# Reading an Antibody Interface on a Rieske Domain

An arginine on a loop, held between two antibody aspartates, marks this site on the Rieske (2Fe-2S) iron-sulfur domain protein from Clostridiales Family XVII. Incertae Sedis. The binder is an antibody Fv, numbered sequentially along each chain. Every structure and binding effect described here is computed, not measured.

Target sequence: MTTSAPWIRACRVDDIDPAIPYFVEINNQPLALYRVGDDVFATDDTCSHQEASLSEGSYAGYIVTCPRHGGQFDIRTGQAVKMPAVSPITVFPVKVVDGDVYVAVDKSGPLD

Starting design and initial lead: VH: EVTLKESGPALVKPTQTLTLTCTFSGFSLTKPGMGVGWIRQPPGKALEWLANILFNDDKDYNPSLKNRLTISKDTSKNQVVLTMTNMDPVDTATYYCARKPASPLDVWGQGTMVTVSS VL: DIQMTQSPSSLSASVGDRVTITCLASEDILAALAWYQQKPGKAPKLLIYAADYLKSGVPSRFSGSGSGTDYTLTISSLQPEDFATYYCQQHVLLPWTFGGGTKVEIK

Folding the sequences together gives this model.
């Protein structure tokens, strides 16, 4: 049974563009960060359908679009919401403290 | 200050291979999320995206030019190279390279005119 | 591929006029739309991305709007230096595609 991952500082909230996902790599895990109002979300940067970078795409509200195949995911849950995306992507816990964004990422794989 | 400059031949004969070099300064292609793209514009016509290369060597090509394009980078020289095979007079255009951060193509080179004729 | 249809193809306007240029996408692009200005013999310059986000250093007379498939660039008070051709570009799906351009002539 793995314990929860430590919180790692990723960026400032203001670094996250409201329409373009923010790329960051934490413990060799490429992540995409998103801001909707005062809330911040984190997903795997790699689209589950094809190996494409979600941070090279765009998002509106809670929906991110894969730039390579046009599949869409809900950034809150990781669920695929538009074909050709069918498999979910990993989401990661996020917290914001004094304008700094922290993400919890397992060293050796996806969060449980 | 971010700048990019395209270099290569101004005249190419049909069937030859075009090699263009983008030399840039003011940013590094080793920065995570950073990339460079190539775009062309035939005289009096719309812009056409050709290819992107990212910091991690991930590459995307316009499928309409399938198998004719190869993109590579040399981060130590701040250069990106585009190779386009089997040139045809319809490929006559101004060729641009541009910086691609997380946002769209935000800084463009001045472009280089390539004419394809016998 | 997503097709971008831009209108009008050209227009003439006087200094001080409000100018509006439209861009229609063949499918929903989720506001992932950029606007570029290109002056004769020069490279395109990014003005706006994500439909309404003004790039740093761009004059505030430029603004963007729209959603879904319909997008608009507005110049609130046309200036002599705004003579140029304007292009829209979707940045949601590869291959990235551009509109055909709108030439703005000041007269």
């Amino acid at each position: 049974m793995t314990t929860s991952a430590p919180w790692i500082r990723a960026c400032r909230v203001d670094d996250i563009d409201p329409a373009i996902p923010y790329f960051v790599e934490i413990n060799n895990q490429p992540l995409a960060l998103y801001r909707v109002g005062d809330d911040v979300f984190a997903t795997d940067d790699t689209c589950s359908h094809q190996e494409a970078s979600l941070s090279e795409g765009s998002y509106a509200g809670y929906i991110v679009t894969c730039p390579r195949h046009g599949g869409q995911f809900d950034i809150r849950t990781g669920q695929a919401v538009k074909m050709p995306a069918v498999s979910p992507i990993t989401v990661f816990p996020v917290k914001v403290v004094d304008g700094d964004v922290y993400v919890a990422v397992d060293k050796s794989g996806p969060l449980d | 200050e971010v700048t990019l400059k395209e270099s290569g031949p101004a005249l190419v004969k049909p069937t030859q291979t075009l090699t263009l070099t983008c030399t840039f300064s003011g940013f590094s292609l080793t920065k995570p999320g950073m990339g460079v793209g190539w775009i062309r514009q035939p005289p009096g016509k719309a812009l056409e995206w050709l290819a992107n290369i990212l910091f991690n060597d991930d590459k995307d090509y316009n499928p309409s030019l399938k198998n004719r394009l190869t993109i590579s980078k040399d981060t130590s020289k701040n250069q990106v190279v585009l190779t386009m095979t089997n040139m045809d007079p319809v490929d006559t255009a101004t060729y641009y390279c541009a910086r691609k951060p997380a946002s769209p193509l935000d800084v463009w080179g001045q472009g280089t005119m390539v004419t394809v004729s016998s | 591929d997503i097709q971008m249809t831009q209108s009008p193809s050209s227009l003439s306007a006087s200094v001080g006029d409000r100018v509006t240029i439209t861009c229609l996408a063949s499918e929903d692009i989720l506001a992932a739309l950029a606007w570029y200005q290109q002056k004769p013999g020069k490279a395109p310059k990014l003005l706006i991305y994500a439909a309404d986000y003004l790039k740093s250093g761009v004059p505030s007379r430029f603004s963007g709007s729209g959603s879904g498939t319909d997008y608009t660039l507005t110049i609130s008070s046309l200036q002599p230096e705004d003579f140029a051709t304007y292009y829209c570009q979707q940045h949601v799906l590869l291959p990235w595609t551009f509109g055909g351009g709108t030439k703005v002539e000041i007269k």

## Variant 1

Q: What does heavy-chain p.Gly33Gln do in CDR-H1?

A: It is predicted to bind better and becomes the current lead. Glycine only grazes target Phe23 and Glu56. Glutamine rests against Phe23 and hydrogen-bonds to the target backbone at Pro21, Phe23 and Ser55. These bonds apparently outweigh lost contacts between heavy-chain Phe55 and target Phe23, and between light-chain His91 and target Ser58.

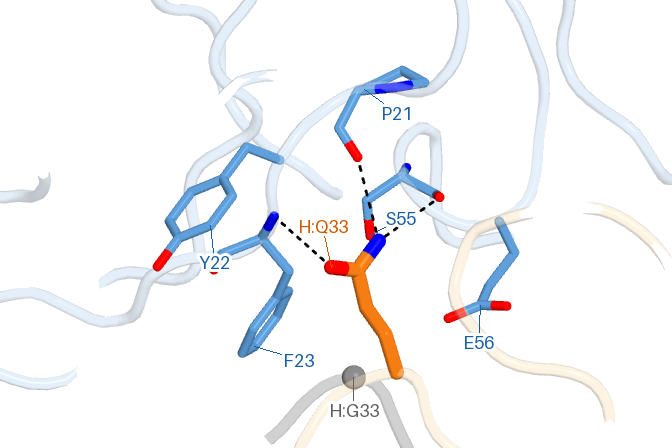
Heavy-chain p.Gly33Gln, old residue gray and new orange, with target Pro21, Phe23 and Ser55 in blue. In every panel, a dashed line is a polar contact in that particular model; the text follows the consensus of the predictions, so the two can differ.

## Variant 2

Q: How does heavy-chain p.Asp58Pro / light-chain p.Leu30Ile fare?

A: Predicted binding is far worse, and no reliable pose emerges. Proline cannot keep the aspartate's salt bridge to target Arg68 and may distort CDR-H2, but the CDR-L1 replacement could also contribute.

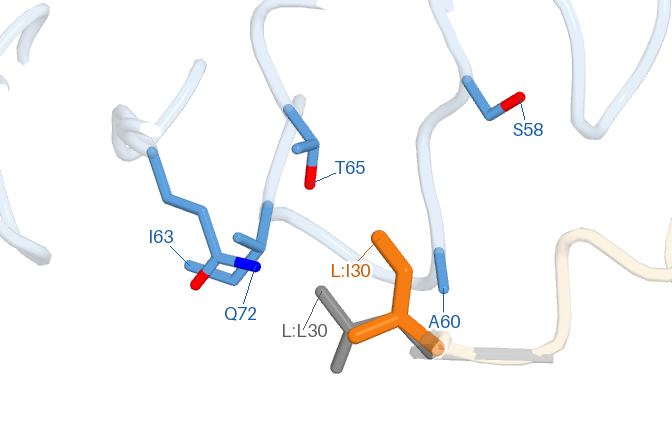
Light-chain p.Leu30Ile with target Ala60, Ile63 and Thr65.

## Variant 3

Q: What about heavy-chain p.Asp58Glu?

A: Expected affinity is about the same, so the current lead stays. The longer acid keeps the salt bridge to target Arg68 and adds packing there, without evident benefit.

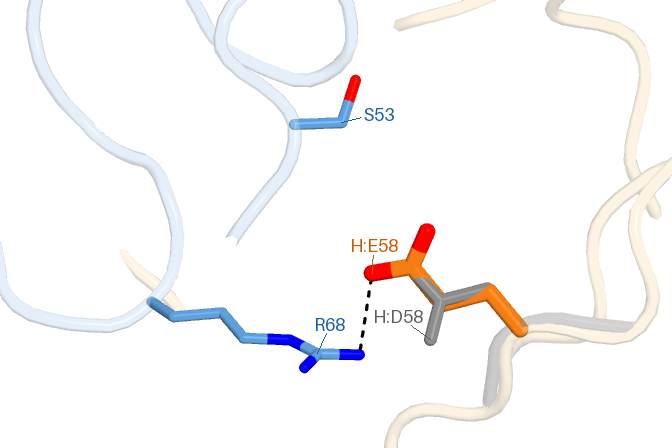
Heavy-chain p.Asp58Glu with target Ser53 and Arg68.

## Variant 4

Q: What follows from heavy-chain p.Gln33Arg / light-chain p.Val92Asn?

A: The pair is expected to hurt greatly, and the complex cannot be modelled with confidence. Arginine may not fit where glutamine bonds to the target backbone, while asparagine in CDR-L3 may sacrifice valine's packing against target Thr65. Their effects cannot be separated.

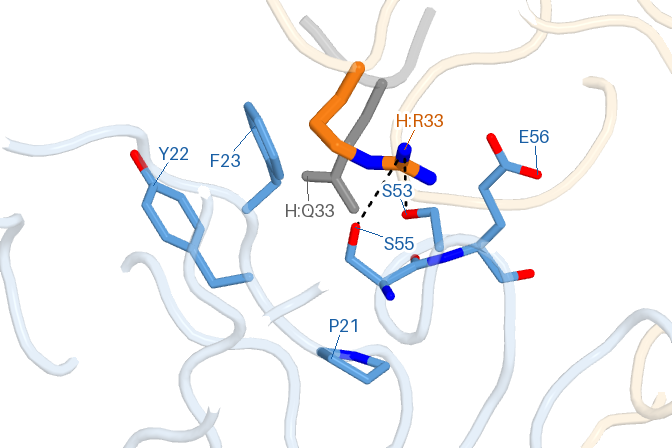
Heavy-chain p.Gln33Arg with target Pro21, Phe23 and Ser55.

## Variant 5

Q: Does heavy-chain p.Ser103Val in CDR-H3 matter?

A: Predicted binding hardly moves, and serine stays. Serine only brushes target Ile20, and valine is similarly peripheral to target Asp17 and Ile20.

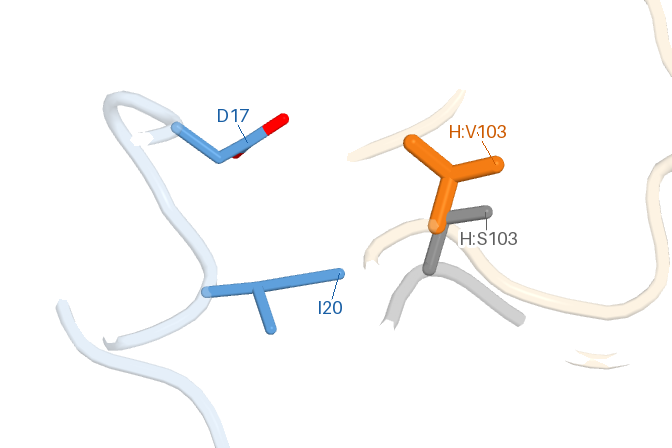
Heavy-chain p.Ser103Val with target Asp17 and Ile20.

## Variant 6

Q: And next door, heavy-chain p.Pro104Ile?

A: The modelled interface improves greatly, making this the current lead. Proline has no lasting target contact, whereas isoleucine packs against target Ile20, plausibly burying hydrophobic surface. Heavy-chain Gln33 also settles against target Ser55.

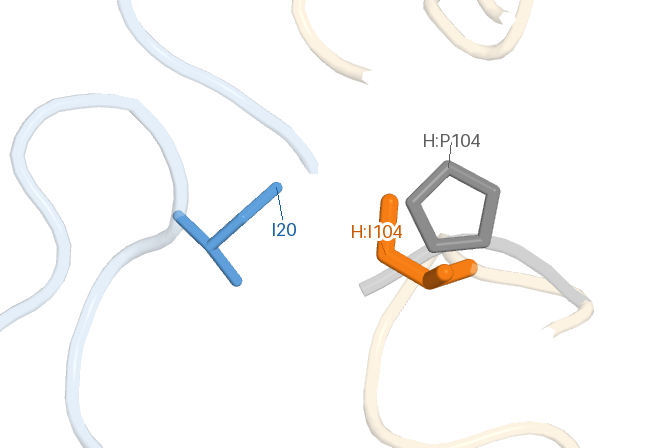
Heavy-chain p.Pro104Ile with target Ile20.

## Variant 7

Q: What does light-chain p.Leu94Val do in CDR-L3?

A: It is predicted to bind about equally and is not kept. Both residues hydrogen-bond to target Pro67 backbone to backbone, a link that needs no side-chain atoms. New packing elsewhere, on target Gly57 and Arg68, brings no clear advantage.

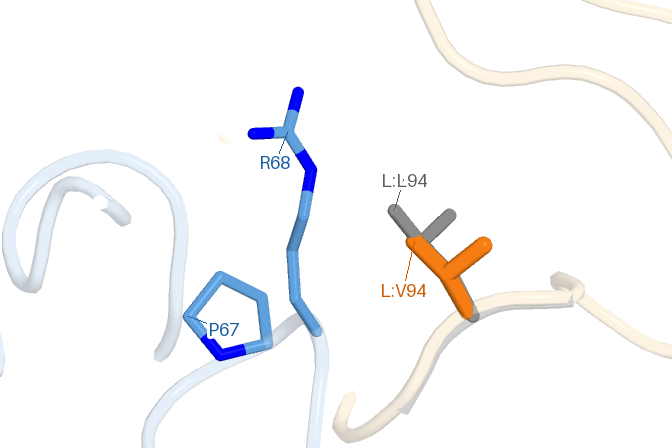
Light-chain p.Leu94Val with target Pro67 and Arg68.

## Variant 8

Q: How does light-chain p.Val92Phe compare?

A: The modelled interface holds level, and valine remains. Either side chain lies against target Thr65, so the larger ring seems to find nothing extra.

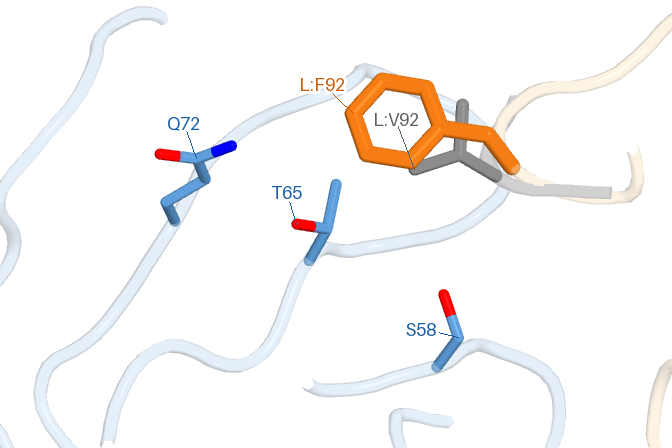
Light-chain p.Val92Phe with target Ser58, Thr65 and Gln72.

## Variant 9

Q: What happens with heavy-chain p.Gln33Ile?

A: It is expected to reduce affinity sharply. Isoleucine still packs against target Phe23 and Ser55, but its side chain cannot hydrogen-bond to the target backbone. This suggests that glutamine's value lies in its amide more than its bulk.

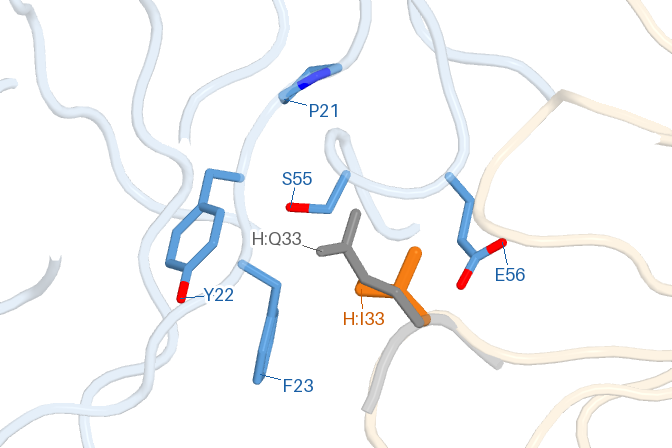
Heavy-chain p.Gln33Ile with target Pro21, Phe23 and Ser55.

## Variant 10

Q: Does light-chain p.Tyr53Ala in CDR-L2 make a difference?

A: Little change in affinity is predicted, and tyrosine stays. Alanine gives up the ring's contact with target Pro18, which therefore looks dispensable.

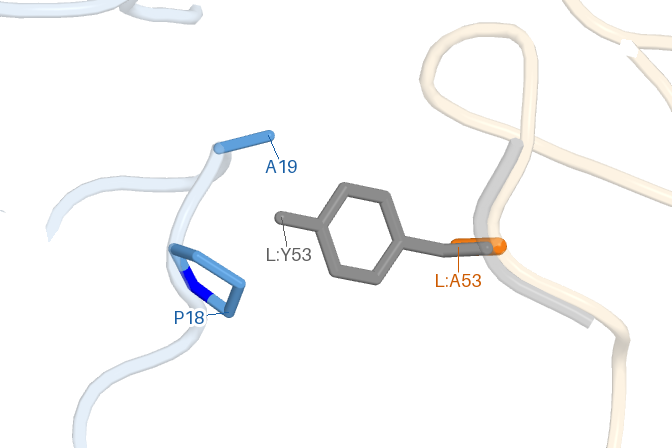
Light-chain p.Tyr53Ala with target Pro18 and Ala19.

## Variant 11

Q: What comes of heavy-chain p.Phe55Trp / light-chain p.Leu30Asn?

A: Together they are expected to enhance affinity, and both enter the current lead. In CDR-H2, phenylalanine only skims target Glu56, while the larger tryptophan reaches target Phe23. In CDR-L1, asparagine trades leucine's glancing contacts for a hydrogen bond to the backbone of target Ile63. Packing also appears elsewhere, on target Ala19, Tyr22 and Arg68. Neither replacement can be credited alone.

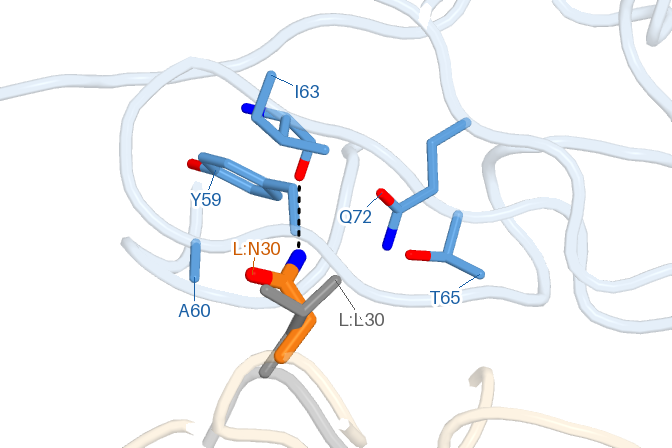
Light-chain p.Leu30Asn with target Ala60, Ile63 and Thr65.

## Variant 12

Q: How does heavy-chain p.Ser103Lys fare?

A: The modelled interface deteriorates severely. In the current lead, serine hydrogen-bonds to the backbone of target Gly57; lysine merely leans on it. Heavy-chain Ile104 and Gln33 lose their packing on target Ile20 and Ser55 respectively, although light-chain His91 regains its bonds to target Ser58. Since valine is tolerated in an earlier lead, lysine's length or charge may matter more than the missing hydroxyl.

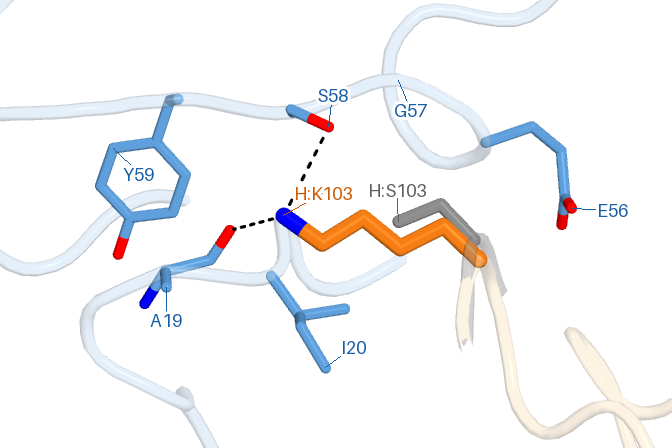
Heavy-chain p.Ser103Lys with target Ile20, Gly57 and Ser58.

## Variant 13

Q: What about heavy-chain p.Trp55Phe / p.Ile104Asp?

A: This variant is predicted to bind far worse. The two positions lose hold of target Phe23 and Ile20, and heavy-chain Gln33 loses part of its network, though heavy-chain Ala102 now meets Ile20. Aspartate probably suits that hydrophobic spot poorly, but its share of the loss is not isolated.

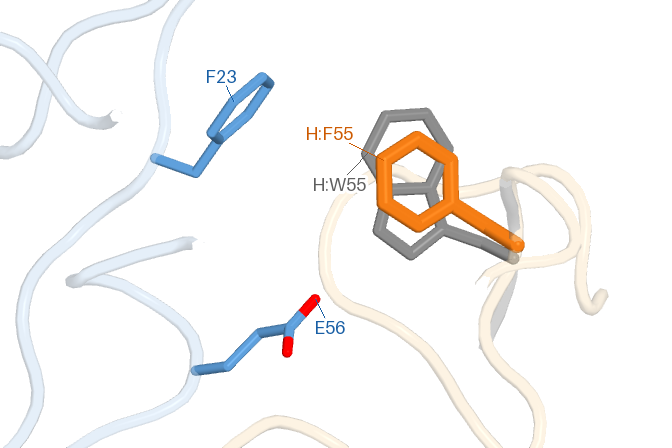
Heavy-chain p.Trp55Phe with target Phe23 and Glu56.

## Variant 14

Q: What does heavy-chain p.Lys59Tyr do in CDR-H2?

A: It is expected neither to help nor to hurt, and is not adopted. Both residues make only marginal contact with target Arg68.

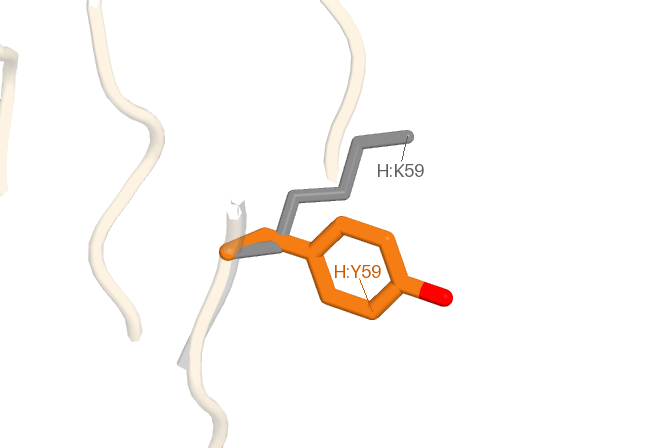
Heavy-chain p.Lys59Tyr, with no target residue near enough to draw.

## Variant 15

Q: And heavy-chain p.Asp58Ser / p.Lys59Tyr?

A: Predicted binding is much the same, so the current lead stands. The salt bridge from position 58 to target Arg68 gives way to hydrogen bonds from serine and from the tyrosine backbone. These may compensate, particularly with heavy-chain Asp60 still supplying a negative charge.

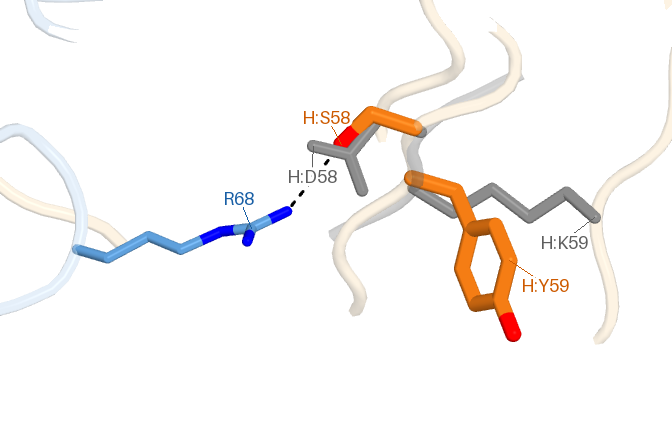
Heavy-chain p.Asp58Ser / p.Lys59Tyr with target Arg68.

## Variant 16

Q: What follows from heavy-chain p.Asp60Arg / light-chain p.Tyr53Asp?

A: The pair is expected to reduce affinity. In CDR-H2, a salt bridge to target Arg68 becomes a meeting of positive charges. In CDR-L2, packing on target Pro18 and Ala19 gives way to an acid near target Asp17. Repulsion at either site or both is the likely cause.

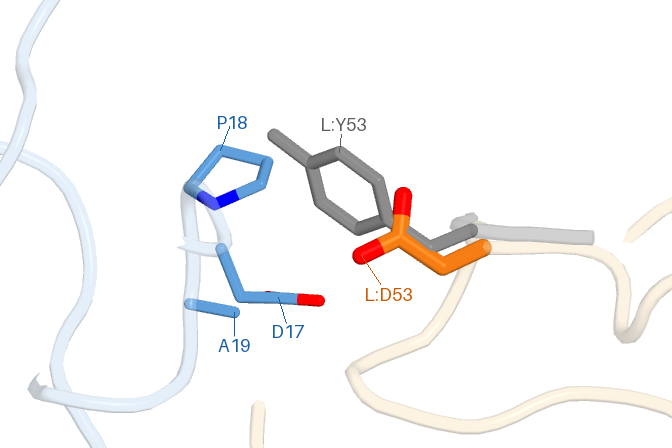
Light-chain p.Tyr53Asp with target Asp17, Pro18 and Ala19.

## What the target asks of a binder

The best design is variant 11, predicted to bind far better than the start. It carries heavy-chain p.Gly33Gln / p.Phe55Trp / p.Pro104Ile and light-chain p.Leu30Asn.

Final design: VH: EVTLKESGPALVKPTQTLTLTCTFSGFSLTKPQMGVGWIRQPPGKALEWLANILWNDDKDYNPSLKNRLTISKDTSKNQVVLTMTNMDPVDTATYYCARKPASILDVWGQGTMVTVSS VL: DIQMTQSPSSLSASVGDRVTITCLASEDINAALAWYQQKPGKAPKLLIYAADYLKSGVPSRFSGSGSGTDYTLTISSLQPEDFATYYCQQHVLLPWTFGGGTKVEIK

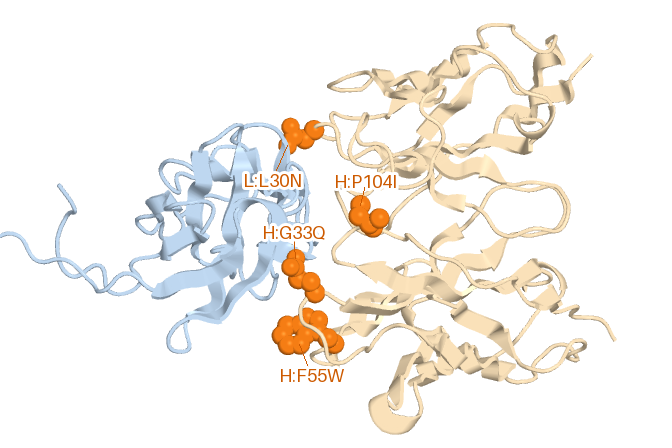
The final complex, target pale blue and binder pale orange, with side chains that differ from the start as orange spheres.

The predictions most clearly favor glutamine at heavy-chain 33, bonding to the target backbone around Phe23, and a hydrophobic isoleucine at heavy-chain 104, against target Ile20. As a pair, they also favor tryptophan at heavy-chain 55 and asparagine at light-chain 30.

Around these, the model keeps complementary charges: heavy-chain Asp58 and Asp60 face target Arg68, and heavy-chain Lys100, never varied, faces target Glu56. Heavy-chain 58 also accepts glutamate, or serine alongside Tyr59, and light-chain 53, 92 and 94 tolerate the nonpolar alternatives tried.

The predictions disfavor isoleucine at heavy-chain 33 and lysine at heavy-chain 103. On the weaker evidence of paired replacements, they also argue against heavy-chain Arg33, Pro58 and Asp104, and against placing like charges beside target Arg68 or Asp17.